Researcher: The target is a DUF3617 family protein from Novosphingobium.

Target sequence: MKSGLLALAALLASTTASAGTPAAPLVTINGSGQGSWEVLCHVASAGGDETIRALGPDRPTLALTSLRRATCNYKNGARGPLTIAIVSTAFACPFTVSADASCETQFKPGAFGSIELRRKP

Starting nanobody, numbered sequentially along the chain: EVQLQASGGGLVQAGGSLRLSCAASRSISSLYMMGWYRQAPGKQRELVASIFSTGKTIYPDSVKGRFAISRDNAENTVYLQMNSLKPEDTAVYYCNTLTYSNDHFWGQGTQVTVSS

The predicted pose of the binder on its target:
Amino acid sequence: MKSGLLALAALLASTTASAGTPAAPLVTINGSGQGSWEVLCHVASAGGDETIRALGPDRPTLALTSLRRATCNYKNGARGPLTIAIVSTAFACPFTVSADASCETQFKPGAFGSIELRRKP
Amino acid sequence: EVQLQASGGGLVQAGGSLRLSCAASRSISSLYMMGWYRQAPGKQRELVASIFSTGKTIYPDSVKGRFAISRDNAENTVYLQMNSLKPEDTAVYYCNTLTYSNDHFWGQGTQVTVSS
């Protein structure tokens, strides 16, 4: 009897398909502050609801995917202003900014509140 | 896991220029965002520049027009060109990345000192 390798290697060849690029996030939120700060987002998506947060200084940015809408609660510390910048093509800027301005605003030391993320019409 | 190595800091006179480099241990084309932050003594880290996988860049007003972030996918490296440096730019500069899974990784800092 010939002892030969079984042709099980054919299963490995079927896995060489290139993985596609992950879908780009729909919203990116970046915080920049001189003290401790937090942005906690409650994200409504097709897959359900979740929370995710940015924390200064070590986790300053959130990339949000697959969201229909979100409510983000911010809380700034006492040391200095918190700048929140939002990048999105699909979601409206929740701040009052001029048409040519980046979607960003500053919050005073000790400020807290909510930011609503809604799709553009 | 992404490892980042920042370099290029040093001492420079006000009005001078420096170029910082941040080398990544994996393809930067697979990372959602890379950026530069700085931390001056007694302050928290603040954003200096970000570059997204799309090539879009973000700068705070304090550095806009003076600093430029760029990337070289072939070298797996992100650069920060700093021009018209001011004493207020003195800080430890850190590069970071954000993955598509919201994981943050940070490089070691490089000191930039701008003398008046």

Modeller: Every structure here, and every gain, loss or tie in binding, is a computational estimate rather than a measurement.

Researcher: The first round makes L98I in the binder's CDR3. Is that a better binder, a worse one, or equivalent?

Modeller: A far worse one, by prediction, so the starting design remains the reference. Leu98 rests against the target's Thr61, whereas the isoleucine variant cannot be placed reliably on the target. That leaves no contacts to explain why so small a change costs so much.

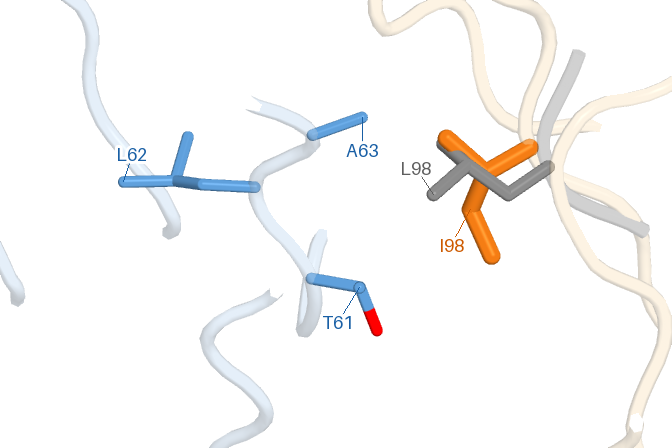
L98I beside the target's Thr61, Leu62 and Ala63, with the old side chain in gray, the new one in orange and target residues in blue. In every panel, a dashed line is a polar contact in that particular model; some don't hold up in repeat predictions, and the text doesn't count them.

Researcher: Would you keep I58Y, in CDR2, or drop it?

Modeller: Keep it; predicted binding improves, and it becomes the reference. Ile58 only grazes the target's Val87. Tyrosine lies against Ala85, Val87 and Ser102 and hydrogen-bonds to Glu104. Its ring probably covers surface that isoleucine cannot reach, while placing a hydroxyl by the carboxylate.

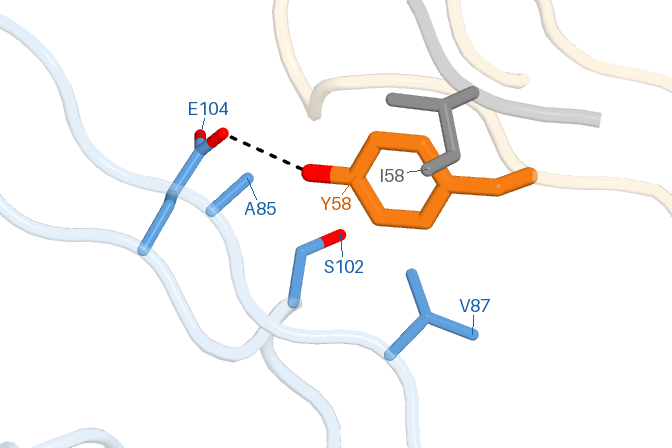
I58Y with the target's Ala85, Val87, Ser102 and Glu104.

Researcher: If Y100L in CDR3 were the only difference from the reference, would binding remain the same?

Modeller: No, it is predicted to fall sharply. Tyr100 sits against the target's Pro22 and Pro25, and with leucine the model finds no convincing binding arrangement. Aromatic rings stack well on prolines, which may be what is lost.

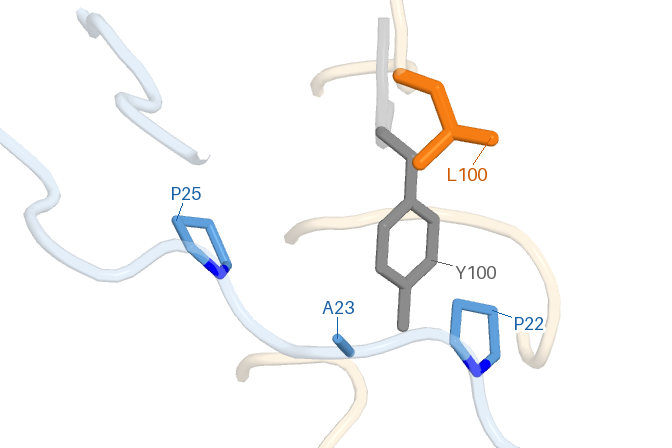
Y100L near the target's Pro22, Ala23 and Pro25.

Researcher: Does F52Y in CDR2 improve binding, or is it a liability?

Modeller: It improves modelled binding and joins I58Y in the reference. Both rings contact the target's Thr28 and Val87. Elsewhere, the binder's Lys56 picks up Val87 while its Tyr37 lets go of the target's Asn30. The added hydroxyl shows no hydrogen bond to the target, so the contacts leave the gain unexplained.

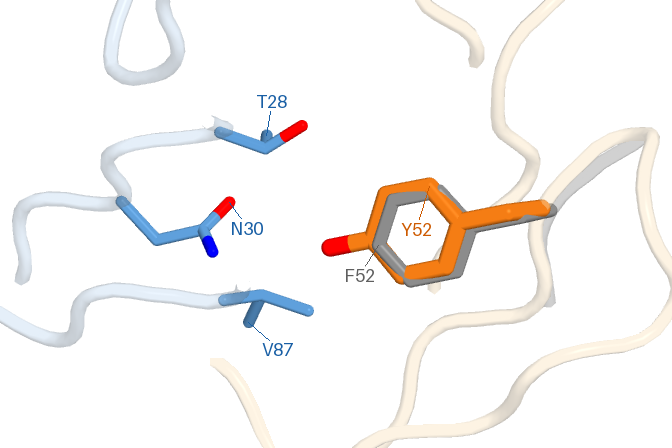
F52Y with the target's Thr28, Asn30 and Val87.

Researcher: Is it true that Y52R would leave binding unaffected?

Modeller: No, predicted binding drops steeply, and Tyr52 stays. The ring covers the target's Thr28 and Val87, while the arginine variant has no dependable pose. A flexible, charged side chain plausibly suits this uncharged patch poorly.

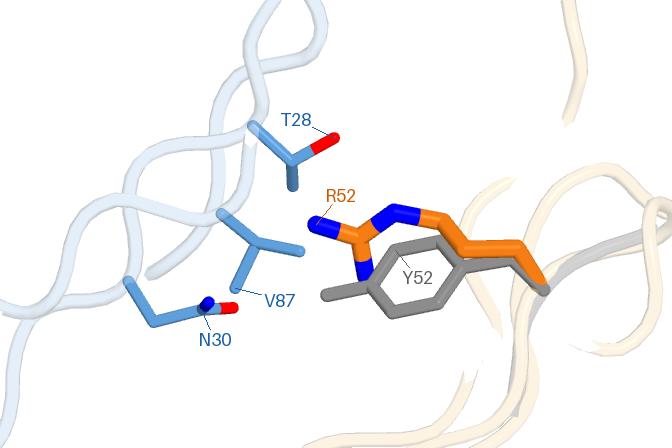
Y52R, laid onto the earlier design's pose, with the target's Thr28, Asn30 and Val87.

Researcher: In which direction does Y32S, in CDR1, push binding?

Modeller: Downward, in the prediction. Tyr32 touches the target's Pro25, Thr28 and Ala63 and hydrogen-bonds to Thr28. Serine loses that bond and only skims Pro25 and Ala63, and the binder's Tyr100 also slips off Pro25. Serine has a hydroxyl too, but seems too short to deliver it.

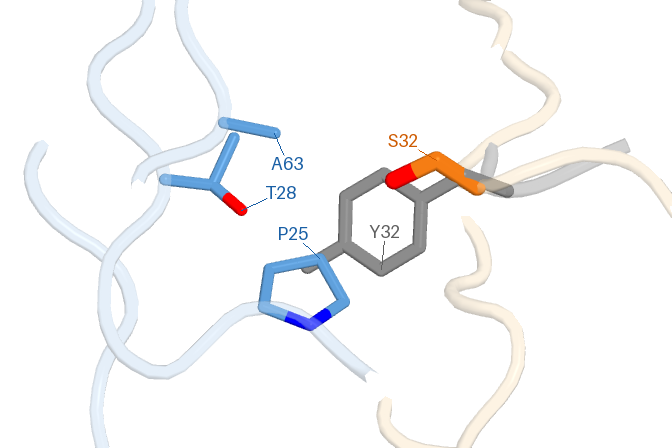
Y32S with the target's Pro25, Thr28 and Ala63.

Researcher: How does M33F, next door in CDR1, compare: better, worse or equivalent?

Modeller: Worse, as computed, so Met33 stays. Methionine lightly brushes the target's Asn30 and Thr61, and phenylalanine does no more with Thr28 and Thr61. The rigid ring may fit less easily, but such faint contacts don't settle the cause.

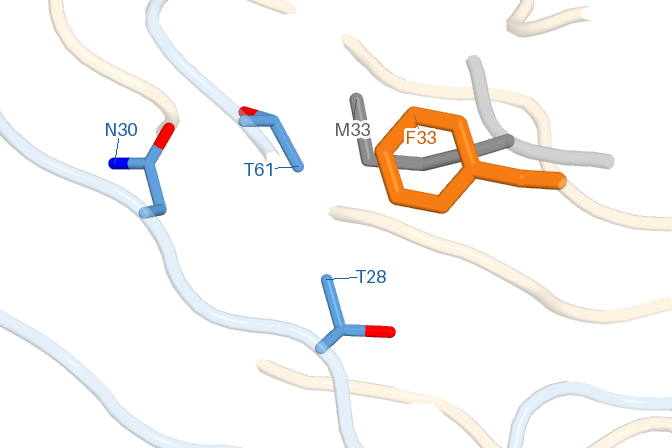
M33F with the target's Thr28, Asn30 and Thr61.

Researcher: Would you keep or drop Y100R?

Modeller: Drop it; predicted binding suffers badly. Arginine keeps tyrosine's contact with the target's Pro22 but not Pro25, and the binder's Tyr32 loses its hydrogen bond to Thr28. A new bond from the binder's Ser53 to the Pro22 backbone does not compensate. As with leucine, the missing ring may be the trouble.

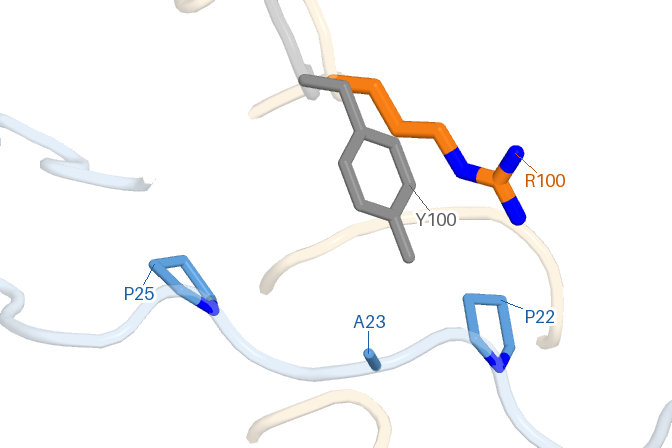
Y100R with the target's Pro22, Ala23 and Pro25.

Researcher: With Y32L as the only change, would binding stay the same?

Modeller: No, a large decrease is expected. Leucine still meets the target's Pro25 and Ala63 but gives up Thr28, hydrogen bond included. The binder's Tyr52 bonds to Thr28 instead, without rescuing the design. Together with serine, this suggests that position 32 needs both reach and a polar tip.

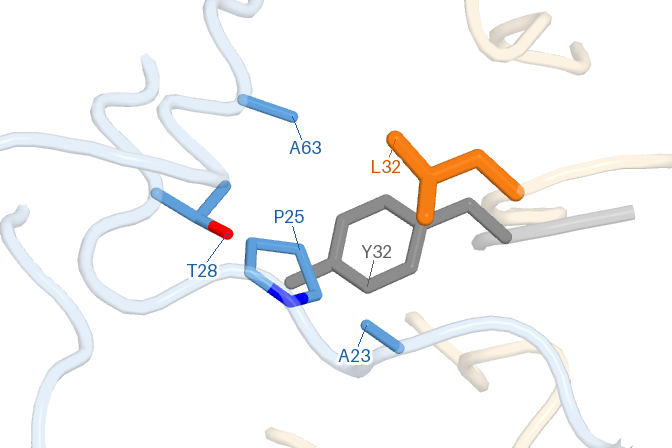
Y32L with the target's Ala23, Pro25, Thr28 and Ala63.

Researcher: This round tries Y100L again, now with Tyr52 in the reference. Is it an improvement or a liability?

Modeller: A serious liability in the prediction. This time there is a pose, in which leucine leaves the target's Pro22 and Pro25 and hardly reaches Ala23. The salt bridge from the binder's Arg45 to the target's Asp58 also disappears. Hydrophobicity alone apparently cannot replace the ring.

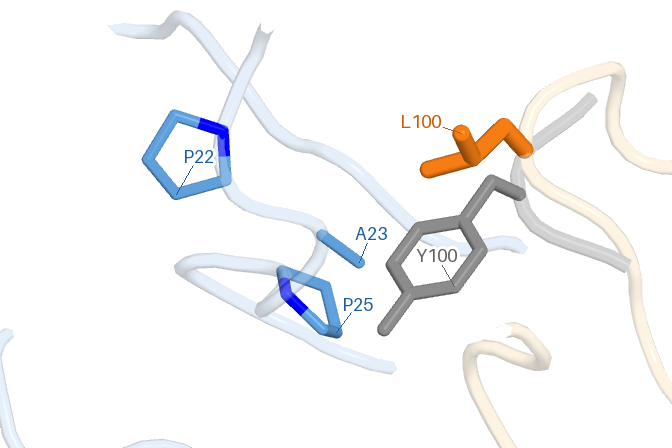
Y100L alongside the target's Pro22, Ala23 and Pro25.

Researcher: Would Y52I leave binding unaffected?

Modeller: No, modelled binding drops. Isoleucine loses tyrosine's contact with the target's Val87 and keeps only a trace of Thr28. Since phenylalanine and tyrosine both do better than isoleucine or arginine, a broad ring seems the best way to span those residues.

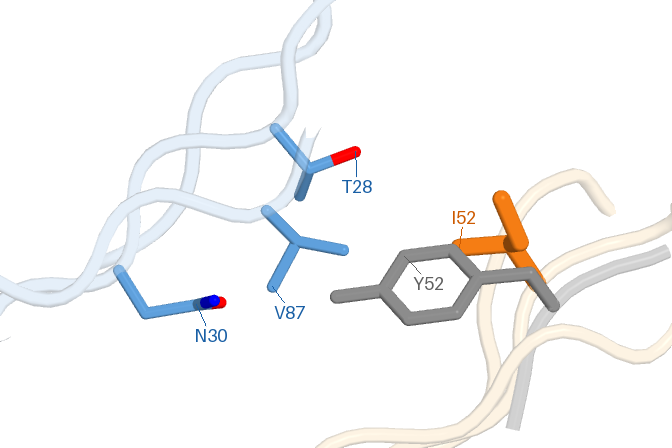
Y52I with the target's Thr28, Asn30 and Val87.

Researcher: Which way does K56Y, in CDR2, move binding?

Modeller: Strongly upward, by prediction, and it enters the reference. Lys56 contacts just the target's Val87. Tyrosine keeps that and spreads across the loop of Pro22, Ala23, Ala24 and Pro25, a nonpolar surface that likely prefers a ring to a charge. The binder's neighbouring residues adjust: Tyr100 gives up both prolines, and Tyr32 trades Pro25 for the target's Thr65.

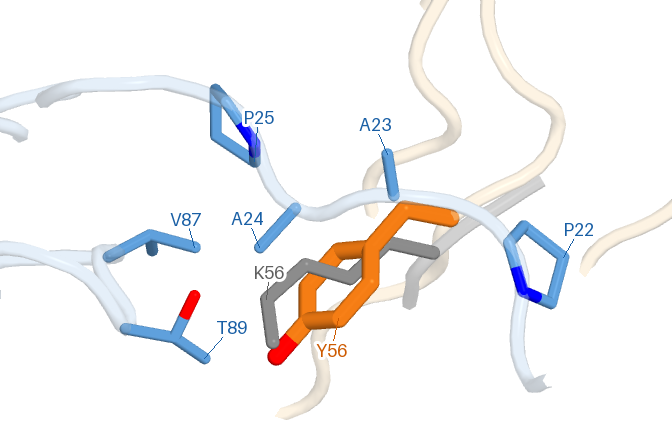
K56Y with the target's Pro22, Ala23, Ala24, Pro25, Val87 and Thr89.

Researcher: Evaluate Y32S on this new reference: better, worse or equivalent?

Modeller: Far worse, as modelled. Tyr32 now hydrogen-bonds to the target's Thr28 and the Val27 backbone, and nestles against Thr28, Ala63 and Thr65. Serine retains only glancing contact with Pro25 and Ala63. The penalty is larger than before, perhaps because the tyrosine now does more.

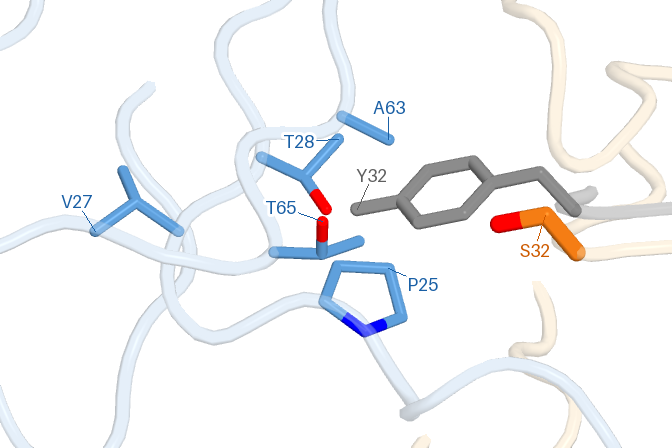
Y32S with the target's Pro25, Val27, Thr28, Ala63 and Thr65.

Researcher: Is Y58L one to keep or drop?

Modeller: Drop it; computed binding suffers heavily. Tyr58 lies against the target's Val87 and Ser102 and hydrogen-bonds to Glu104. Leucine merely brushes Asn30, Ala85 and Val87, and the whole binder shifts, losing contacts with Thr61 and Thr65. Isoleucine also trails tyrosine here, so the ring and its hydroxyl probably help anchor the pose, though these variants cannot separate their roles.

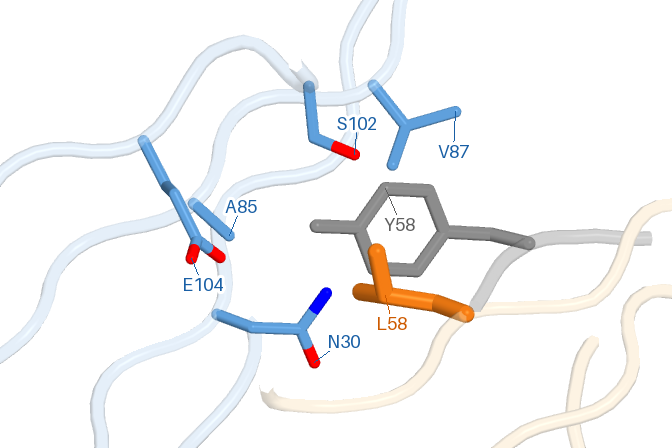
Y58L with the target's Asn30, Ala85, Val87, Ser102 and Glu104.

Researcher: If L98V were the only difference, would binding remain the same?

Modeller: No, it is predicted to increase, and Val98 goes into the reference. Leucine here touches the target's Thr61 and Ala63, and valine just Thr61, so the contacts don't account for the gain. A smaller side chain may fit more comfortably. Branching near the backbone cannot be the whole answer, because isoleucine shares it and fares badly on the starting design.

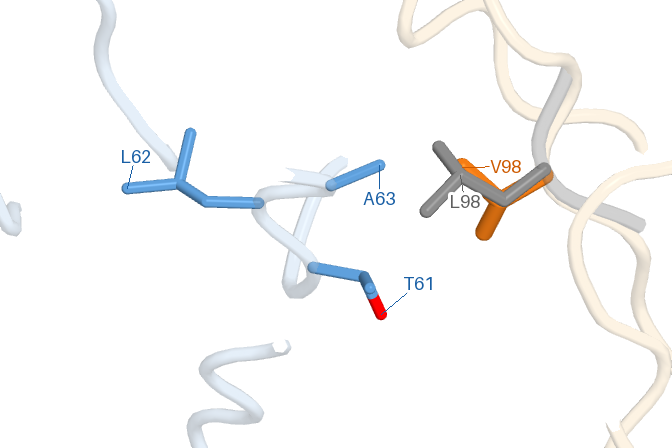
L98V with the target's Thr61, Leu62 and Ala63.

Researcher: Does G55N in CDR2 help binding or hurt it?

Modeller: Neither; it is about neutral in the prediction, so the reference keeps Gly55. Glycine scarcely reaches the target's Pro22, while asparagine makes real contact with it. That extra touch seems to add little.

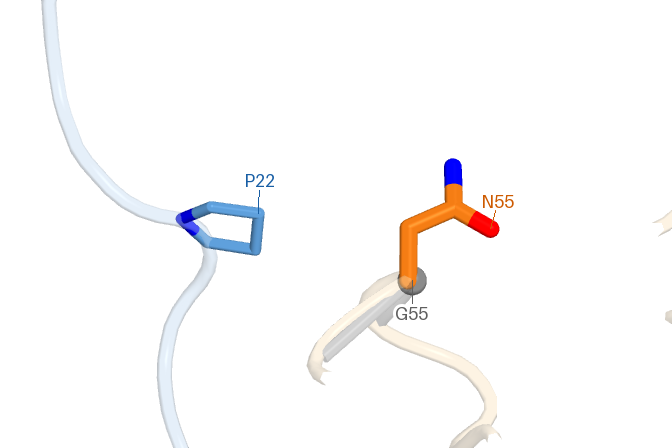
G55N beside the target's Pro22.

Researcher: Which design is best overall?

Modeller: The one carrying I58Y, F52Y, K56Y and L98V. It is predicted to bind far better than the start, with a confidently modelled interface.

Final sequence: EVQLQASGGGLVQAGGSLRLSCAASRSISSLYMMGWYRQAPGKQRELVASIYSTGYTYYPDSVKGRFAISRDNAENTVYLQMNSLKPEDTAVYYCNTVTYSNDHFWGQGTQVTVSS

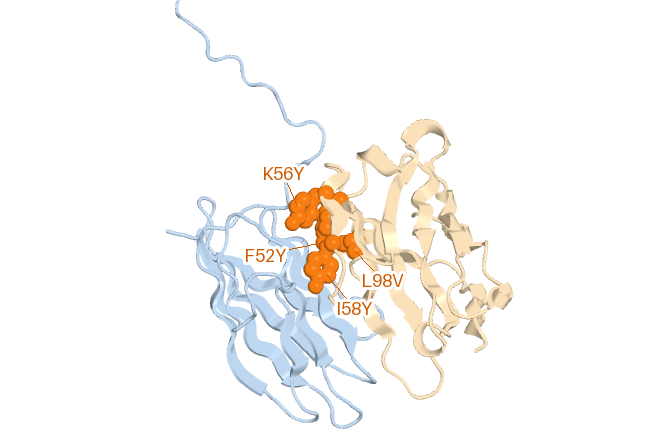
The whole final complex, with the target in pale blue, the binder in pale orange and the side chains that differ from the start as orange spheres.

Researcher: What does this target want from a binder?

Modeller: The predictions favor tyrosines whose rings cover its small, mostly nonpolar side chains. In the binder's CDR2, Tyr52 spans the target's Pro25, Thr28 and Val87, Tyr56 covers the loop from Pro22 to Pro25, and Tyr58 reaches from Ala85 and Val87 to a hydrogen bond with Glu104. In CDR1, Tyr32 supplies bulk and hydrogen bonds at the target's Val27 and Thr28.

Near the target's Thr61, they favor valine at binder position 98 and methionine over phenylalanine at 33. Position 55 accepts glycine or asparagine. Tyr100 is favored over leucine and arginine, although that comparison predates Tyr56 taking over its proline contacts. The binder's Asn102, His104 and Trp106 hydrogen-bond to the target's backbone at Ala63, Thr61 and Asp58, and its Arg45 forms a salt bridge with Asp58, but no mutation tests their importance.

The predictions argue against swapping the tyrosines at 32, 52, 58 or 100 for small or aliphatic residues, against positive side chains at 52, 56 or 100, and against isoleucine at 98.